The target is PTS lactose/cellobiose transporter subunit IIA from Lentilactobacillus.

Target sequence: MTDDQLNQISMQMLTCSGNAKKILSEVMNDMNSGEGENNLDSKMVVAHQWLVKAHKYQNKVIAEAESIHYSVLFTHAQDTLMNTETIEFIIKKFIPLLRNAK

Starting minibinder sequence: MYELIVQIVELIDAVQAVAFAKRASPYSKVNPEILAELQHLLADLADVLTNDPRNVKKIRSLIKKFRKLTKELKDSN

Structure prediction before any mutation:
């Protein structure tokens, strides 16, 4: 894998993670406003689909891990993916707490 | 409780921003011991949210520690 190919995959990982994060931010806003209650679950599904796509890109790099050089951009992309998954987990745990707080 | 979750999300974003800025600069490095401590605190927060989510006192305590370590990560080399 060339450095240019690694950078391109890293950018795809960041785009996918960013799309998921945008949707997760919308879920947070919807929980606060009380609007869009029926759409929270569907937004969480779409956000998760973006994270699955990001992982597919990461798997292409991992398959060639012995042939790649250290990359700040790829490290940032991996951090972003992991952090977005952690945010997803936290929000998933919080949604039912809000529904039960009525 | 919504406010506490927003603070957790903001702190996760803040750690990521600090780590990226330090890795992008030739004059700084991410302190791996502080980053590992932040990962452990995040796991502790996840456990509290799963097993004892109404323990607001503990959640606030973990957020305070998380915020302090994020500042130490930023200030370290």
């Amino acid at each position: 894998m060339t450095d240019d190919q690694l950078n391109q995959i890293s950018m795809q990982m960041l785009t996918c993670s960013g799309n998921a994060k945008k949707i997760l931010s919308e879920v947070m806003n919807d929980m606060n406003s009380g609007e869009g209650e029926n759409n929270l679950d569907s937004k969480m599904v779409v956000a998760h689909q973006w994270l699955v796509k990001a992982h597919k890109y990461q798997n292409k790099v991992i398959a060639e891990a012995e042939s790649i050089h250290y990359s700040v951009l790829f490290t940032h992309a991996q951090d972003t993916l992991m952090n977005t998954e952690t945010i997803e987990f936290i929000i998933k745990k919080f949604i039912p707490l809000l529904r039960n707080a009525k | 409780m919504y406010e506490l979750i927003v603070q957790i999300v903001e702190l996760i974003d803040a750690v990521q921003a600090v780590a990226f800025a330090k890795r992008a600069s030739p004059y700084s490095k991410v302190n791996p011991e502080i980053l590992a401590e932040l990962q452990h605190l995040l796991a502790d927060l996840a456990d509290v949210l799963t097993n004892d989510p109404r323990n607001v006192k503990k959640i606030r305590s973990l957020i305070k520690k998380f915020r302090k370590l994020t500042k130490e990560l930023k200030d370290s080399n």

All structures, and every verdict on whether a swap strengthens, weakens or maintains binding, are computed rather than measured.

## Round 1: Ala24→Tyr

The Ala24→Tyr swap seems to hurt predicted binding. In the parent, the best design so far, Ala24 sits on helix 1 and only grazes the target's Val72. Tyrosine reaches far enough to rest against that valine, which would ordinarily be a reasonable hydrophobic pairing. The contacts therefore do not explain the decline. Ala24 stays.

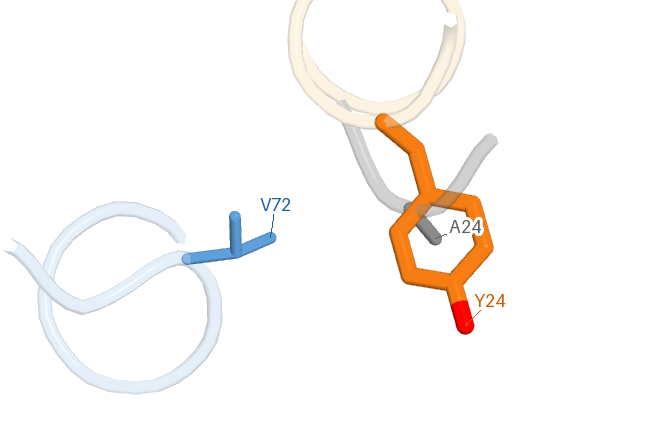
Ala24→Tyr beside target Val72, with the old side chain in gray, the new one in orange and the target residue in blue. Only one of the repeated predictions is pictured each time, with dashes for its possible hydrogen bonds; the text follows the consensus of the predictions, so the two can differ.

## Round 2: Asp13→Tyr

Once Asp13→Tyr is in the sequence, affinity is predicted to be far lower. Asp13, on the binder's first helix, forms a salt bridge with the target's Lys21, whereas the tyrosine variant cannot be placed reliably on the target. The swap removes a negative charge and adds a bulky ring, and either could be responsible. The parent keeps its aspartate.

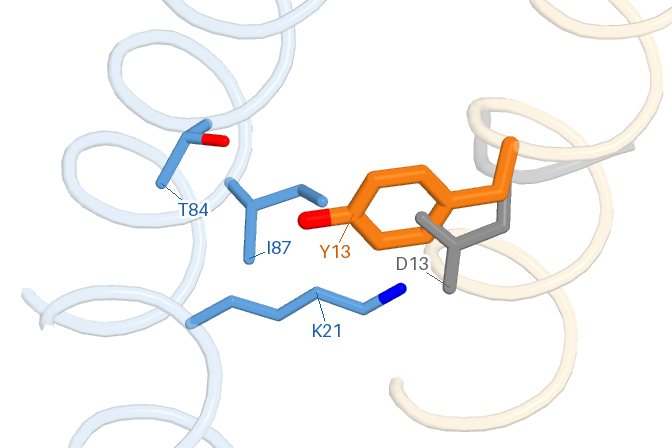
Asp13→Tyr with target residues Lys21, Thr84 and Ile87.

## Round 3: Ile12→Leu

Once Ile12→Leu is made, the binder is expected to grip the target more tightly than the parent does. Ile12 on helix 1 lies against the target's Asn83 and Ile87, while leucine meets Thr86 instead. Elsewhere, binder Asp13 gains a hydrogen bond to target Asn83, and target Lys93 trades its packing against binder Thr50 for Leu49.

Leucine is the same size as isoleucine but branches one carbon farther from the backbone, a shape that may let the surrounding residues settle more favorably. Leu12 is carried forward.

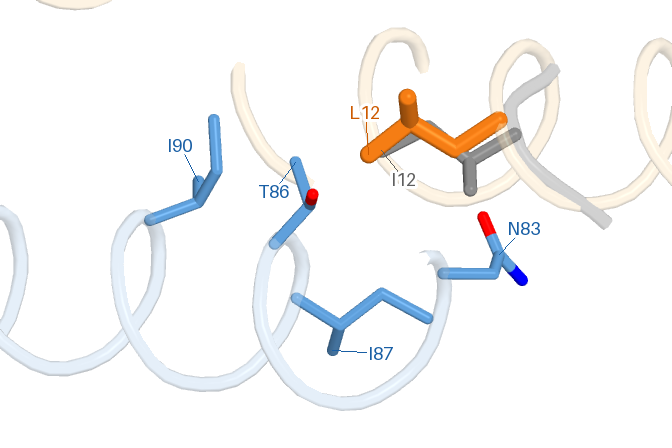
Ile12→Leu among target residues Asn83, Thr86, Ile87 and Ile90.

## Round 4: Thr50→Trp

Assessed with Thr50→Trp, the binder falls far short of the parent in predicted binding. Thr50 on helix 2 now only brushes the target's Phe89 and Lys93, and with tryptophan there the model finds no dependable bound arrangement. A light contact need not mean spare room, and the large indole ring may simply not fit. Thr50 is retained.

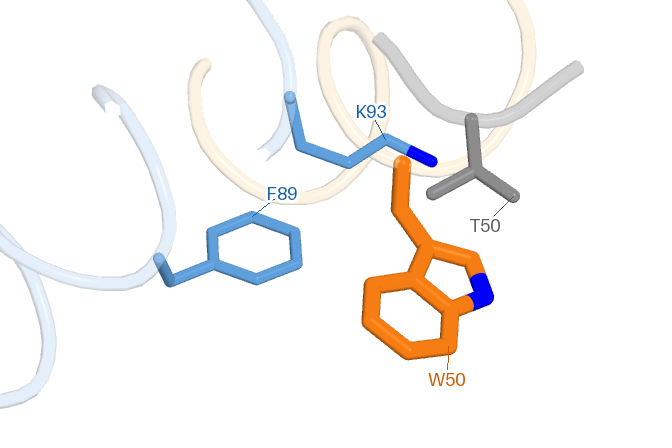
Thr50→Trp near target Phe89 and Lys93.

## Round 5: Pro53→Leu

With Pro53→Leu, the design is predicted to rank far below the parent as a binder. Both side chains touch the target's Leu97 from a binder loop, and the variant even adds a contact between binder Val6 and target Met28. Nothing in these contacts accounts for the loss. Proline restricts the backbone, so one possibility is that it holds the loop in a useful shape. The swap is dropped.

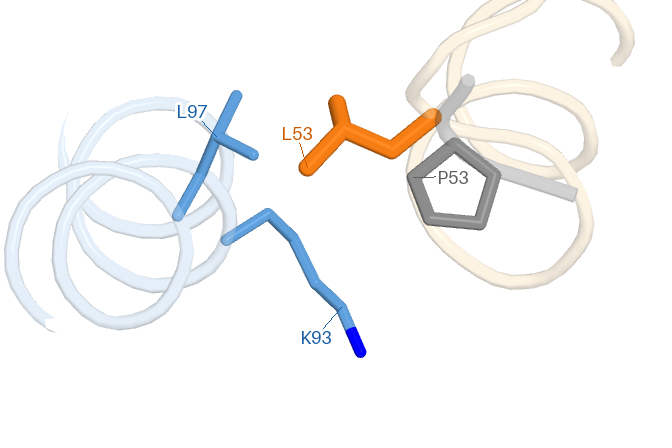
Pro53→Leu beside target Lys93 and Leu97.

## Round 6: Ile5→Trp

Relative to the parent, Ile5→Trp reduces modelled binding. Ile5, early in helix 1, nestles against the target's Met28, Ile90 and Phe94. Tryptophan keeps Met28 and Phe94, loses Ile90, and extends to Met31, Ile91 and Leu98. Its hydrophobic character suits this patch, but its rigid bulk may keep the helix from seating well, even as it touches more of the surface. The parent is unchanged.

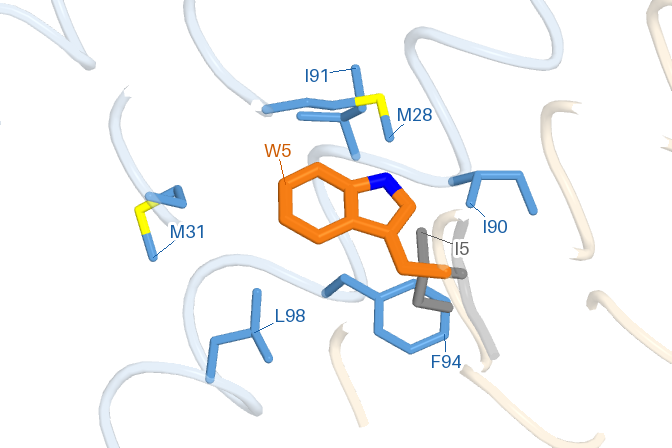
Ile5→Trp amid target Met28, Met31, Ile90, Ile91, Phe94 and Leu98.

## Round 7: Leu12→Tyr

The Leu12→Tyr swap appears to hurt badly in the prediction. The parent's leucine on helix 1 rests on target Thr86, but the variant has no trustworthy placement on the target. Since even the difference between isoleucine and leucine matters here, the site is probably sensitive to shape and too confined for a ring tipped with a hydroxyl. Leu12 remains.

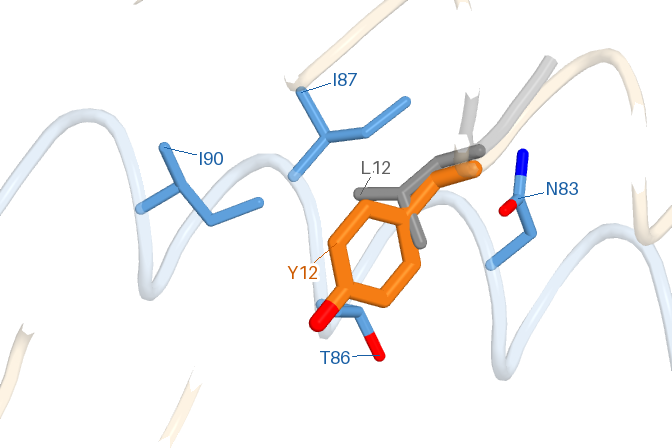
Leu12→Tyr with target Asn83, Thr86, Ile87 and Ile90.

## Round 8: Ala46→Lys

With Ala46→Lys in the sequence, computed affinity is higher. This helix 2 position contacts the target's Phe89 both before and after the swap, so no new partner explains the gain. Lysine's long hydrocarbon stem could cover more of the ring than alanine's methyl group does, and its positive charge could interact favorably with the aromatic face, although both ideas are inferences. Lys46 joins Leu12 in the parent.

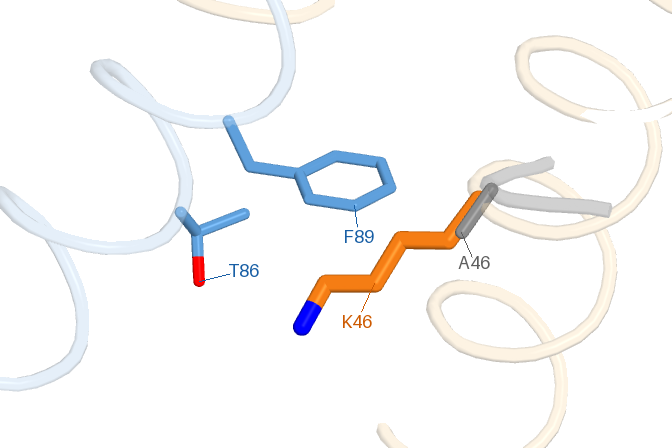
Ala46→Lys next to target Thr86 and Phe89.

## Round 9: Asp13→Thr

After Asp13→Thr, the binder is expected to hold the target more loosely than the parent does. Asp13 on helix 1 now pairs with target Lys21 and hydrogen bonds to target Asn83. Threonine makes no lasting contact with the target, and binder Val9 also loses its contact with target Met28. Small threonine and large tyrosine both fare worse than aspartate, which suggests that the carboxylate itself matters. Asp13 is kept.

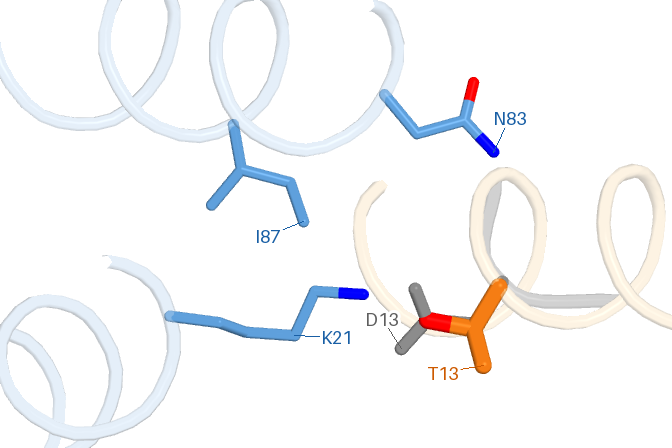
Asp13→Thr near target Lys21, Asn83 and Ile87.

## Round 10: Gln16→Glu

When Gln16→Glu is modelled, the binder performs much like the parent. Gln16 on helix 1 lies against the target's Thr80 and Asn83 and hydrogen bonds to both. Glutamate preserves these interactions and also touches target His76. The two side chains have nearly the same shape and both accept hydrogen bonds, which may matter more here than charge. With no clear gain, the parent keeps Gln16.

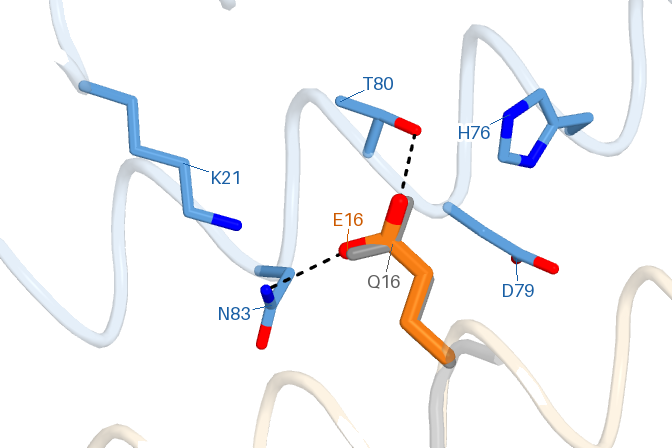
Gln16→Glu with target residues including His76, Thr80 and Asn83.

## Round 11: Leu49→Lys

With Leu49→Lys, the binder ranks far below the parent in the predictions. Leu49 on helix 2 presses against the target's Ile90 and Lys93, and the lysine variant yields no convincing complex. The likely difficulty is that the swap brings a positive charge up to a hydrophobic residue and close to another positive charge. Leucine stays.

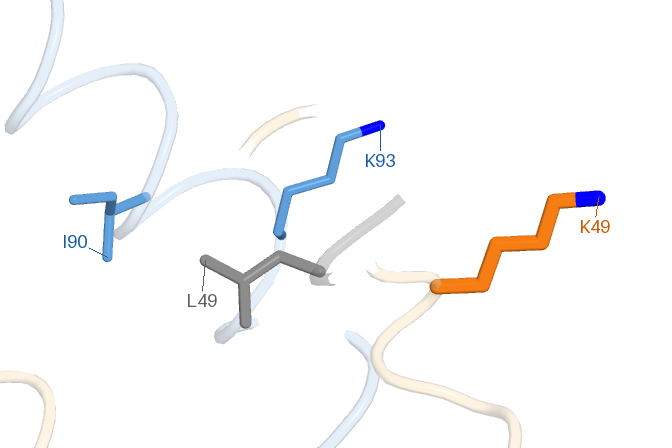
Leu49→Lys, with the variant laid onto the parent's pose, beside target Ile90 and Lys93.

## Round 12: Lys46→Ser

The effect of Lys46→Ser is to reduce predicted binding sharply relative to the parent. Serine still touches target Phe89 from helix 2, so the identity of the partner again explains little. Lysine outranks both alanine and serine, consistent with a benefit from its length, its charge or both. A short polar side chain presumably offers the ring little surface. Lys46 is retained.

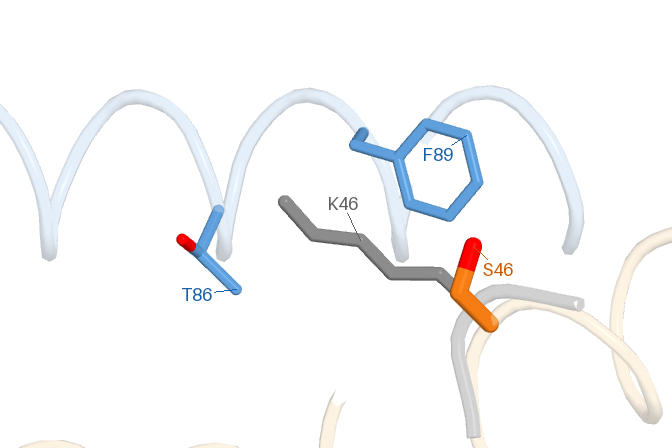
Lys46→Ser alongside target Thr86 and Phe89.

## Round 13: Tyr2→Phe

The Tyr2→Phe swap seems to do little to computed binding. At the start of helix 1, Tyr2 leans on the target's Met28 and Asn32. Phenylalanine keeps both and adds Met31. The only chemical difference is tyrosine's hydroxyl, so that group appears dispensable. The swap is not adopted.

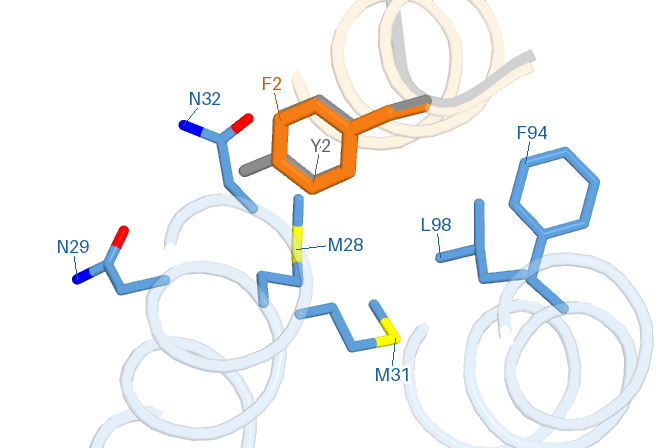
Tyr2→Phe with target residues including Met28, Met31 and Asn32.

## Round 14: Tyr2→Met

Once Tyr2→Met is in place, predicted affinity is essentially unchanged. Like phenylalanine, methionine preserves the contacts with target Met28 and Asn32 and also reaches Met31. A flexible nonpolar chain can apparently stand in for the ring, suggesting that this end of the helix does not need an aromatic residue. The parent continues with Tyr2.

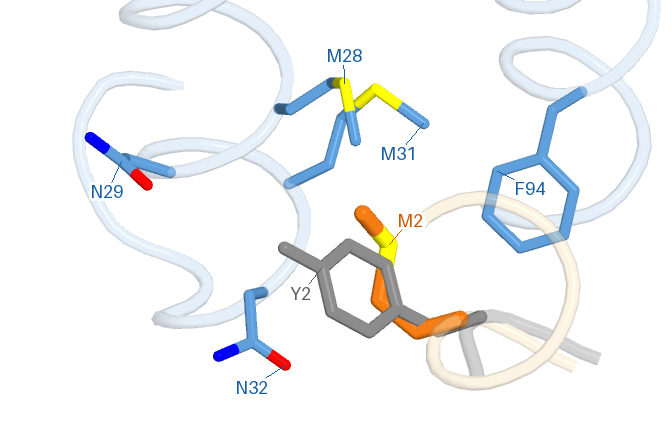
Tyr2→Met near target Met28, Asn29, Met31, Asn32 and Phe94.

## Round 15: Met1→Phe

Once Met1→Phe is made, the binder is predicted to grip far more loosely than the parent. Met1, in the loop at the binder's amino terminus, rests on target Phe94. Phenylalanine keeps that contact and adds target Leu98, so the contacts leave the large loss unexplained. Methionine may adapt to this surface in a way that a rigid ring cannot. Met1 stays.

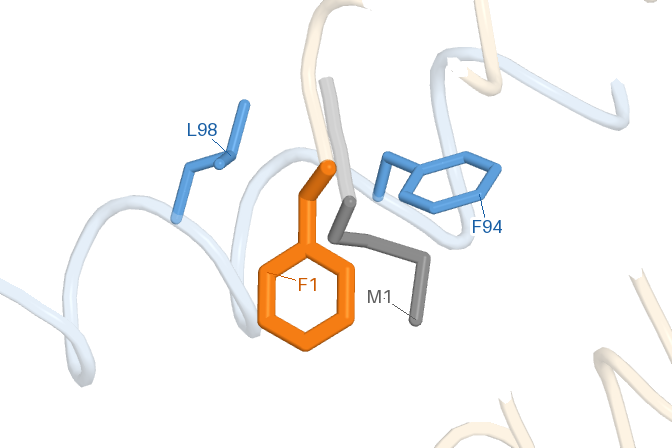
Met1→Phe beside target Phe94 and Leu98.

## Round 16: Leu12→Gln

Modelled with Leu12→Gln, the binder greatly underperforms the parent. Leucine on helix 1 sits against target Thr86, whereas the glutamine variant's position on the target is uncertain. Glutamine is fairly close to leucine in size, but its amide is costly to bury without hydrogen bond partners. Together with the isoleucine and tyrosine results, this suggests that both shape and nonpolar character count. Leu12 is kept.

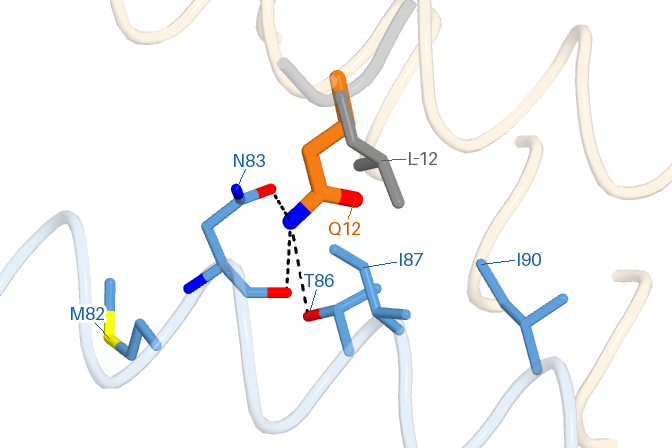
Leu12→Gln among target Met82, Asn83, Thr86, Ile87 and Ile90.

## Round 17: Tyr2→Arg

With Tyr2→Arg, the design is expected to rank alongside the parent as a binder. Arginine gives up tyrosine's contact with target Met28, stays against Asn32, hydrogen bonds to that residue's backbone and reaches Leu98. Farther along helix 1, binder Leu4 picks up target Phe94, and binder Ile5 picks up target Met31 and Ile91. These rearrangements bring no clear net benefit, reinforcing the view that position 2 is permissive. Tyr2 remains.

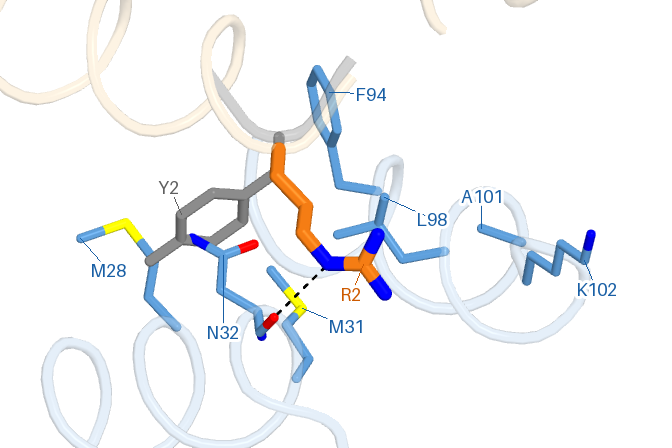
Tyr2→Arg with target residues including Met28, Met31, Asn32 and Leu98.

## Round 18: Ile5→Leu

Relative to the parent, Ile5→Leu improves predicted binding. In the current parent, Ile5 on helix 1 contacts the target's Met28 and Phe94. Leucine holds both and adds Ile91, while binder Tyr2 gains target Leu98 and binder Leu4 gains target Phe94.

Tryptophan at this position also reaches Ile91 yet fares worse, so that contact alone is unlikely to be the reason. More plausibly, leucine fits the hydrophobic patch without adding bulk. Leu5 is carried forward.

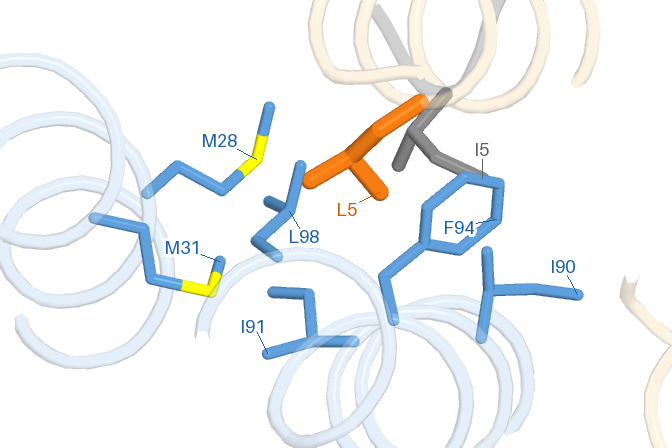
Ile5→Leu amid target Met28, Met31, Ile90, Ile91, Phe94 and Leu98.

## The resulting design

The best design of the series carries Ile5→Leu + Ile12→Leu + Ala46→Lys. It ranks far above the starting design in predicted binding, and its interface is modelled with confidence.

Final sequence: MYELLVQIVELLDAVQAVAFAKRASPYSKVNPEILAELQHLLADLKDVLTNDPRNVKKIRSLIKKFRKLTKELKDSN

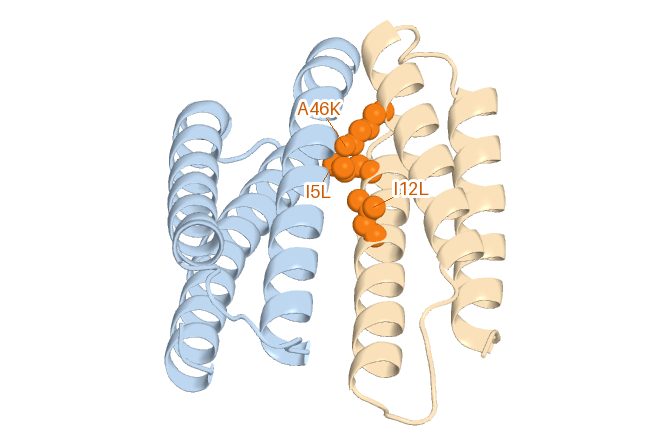
The whole final complex, with the target in pale blue, the binder in pale orange and the side chains that differ from the start as orange spheres.

## What the target asks of a binder

The predictions favor medium-sized nonpolar side chains against the largely hydrophobic target surface formed by Met28, Thr86, Ile87, Ile90, Ile91 and Phe94. On the binder, that means leucine at positions 5, 12 and 49 and methionine at position 1. They also favor binder Lys46 over a short side chain against target Phe89, and Pro53 in the binder loop beside target Leu97.

At the polar part of the site, the preferred arrangement has binder Asp13 facing target Lys21 and Asn83, and either glutamine or glutamate at binder position 16 hydrogen bonding to target Thr80 and Asn83. Binder Arg23 forms a salt bridge with target Asp79, and the binder's Leu4, Ile8, Val9, Phe20 and Leu42 add packing, but these positions are not varied, so their preferences are unknown. Binder position 2 accepts tyrosine, phenylalanine, methionine or arginine about equally.

The predictions disfavor the aromatic replacements tried at binder positions 1, 5, 12, 13, 24 and 50, a polar amide at 12, a positive charge at 49, and the loss of Asp13 or Pro53. Across the series, they reward side chains matched to their site in shape and polarity more consistently than side chains that simply touch more of the target.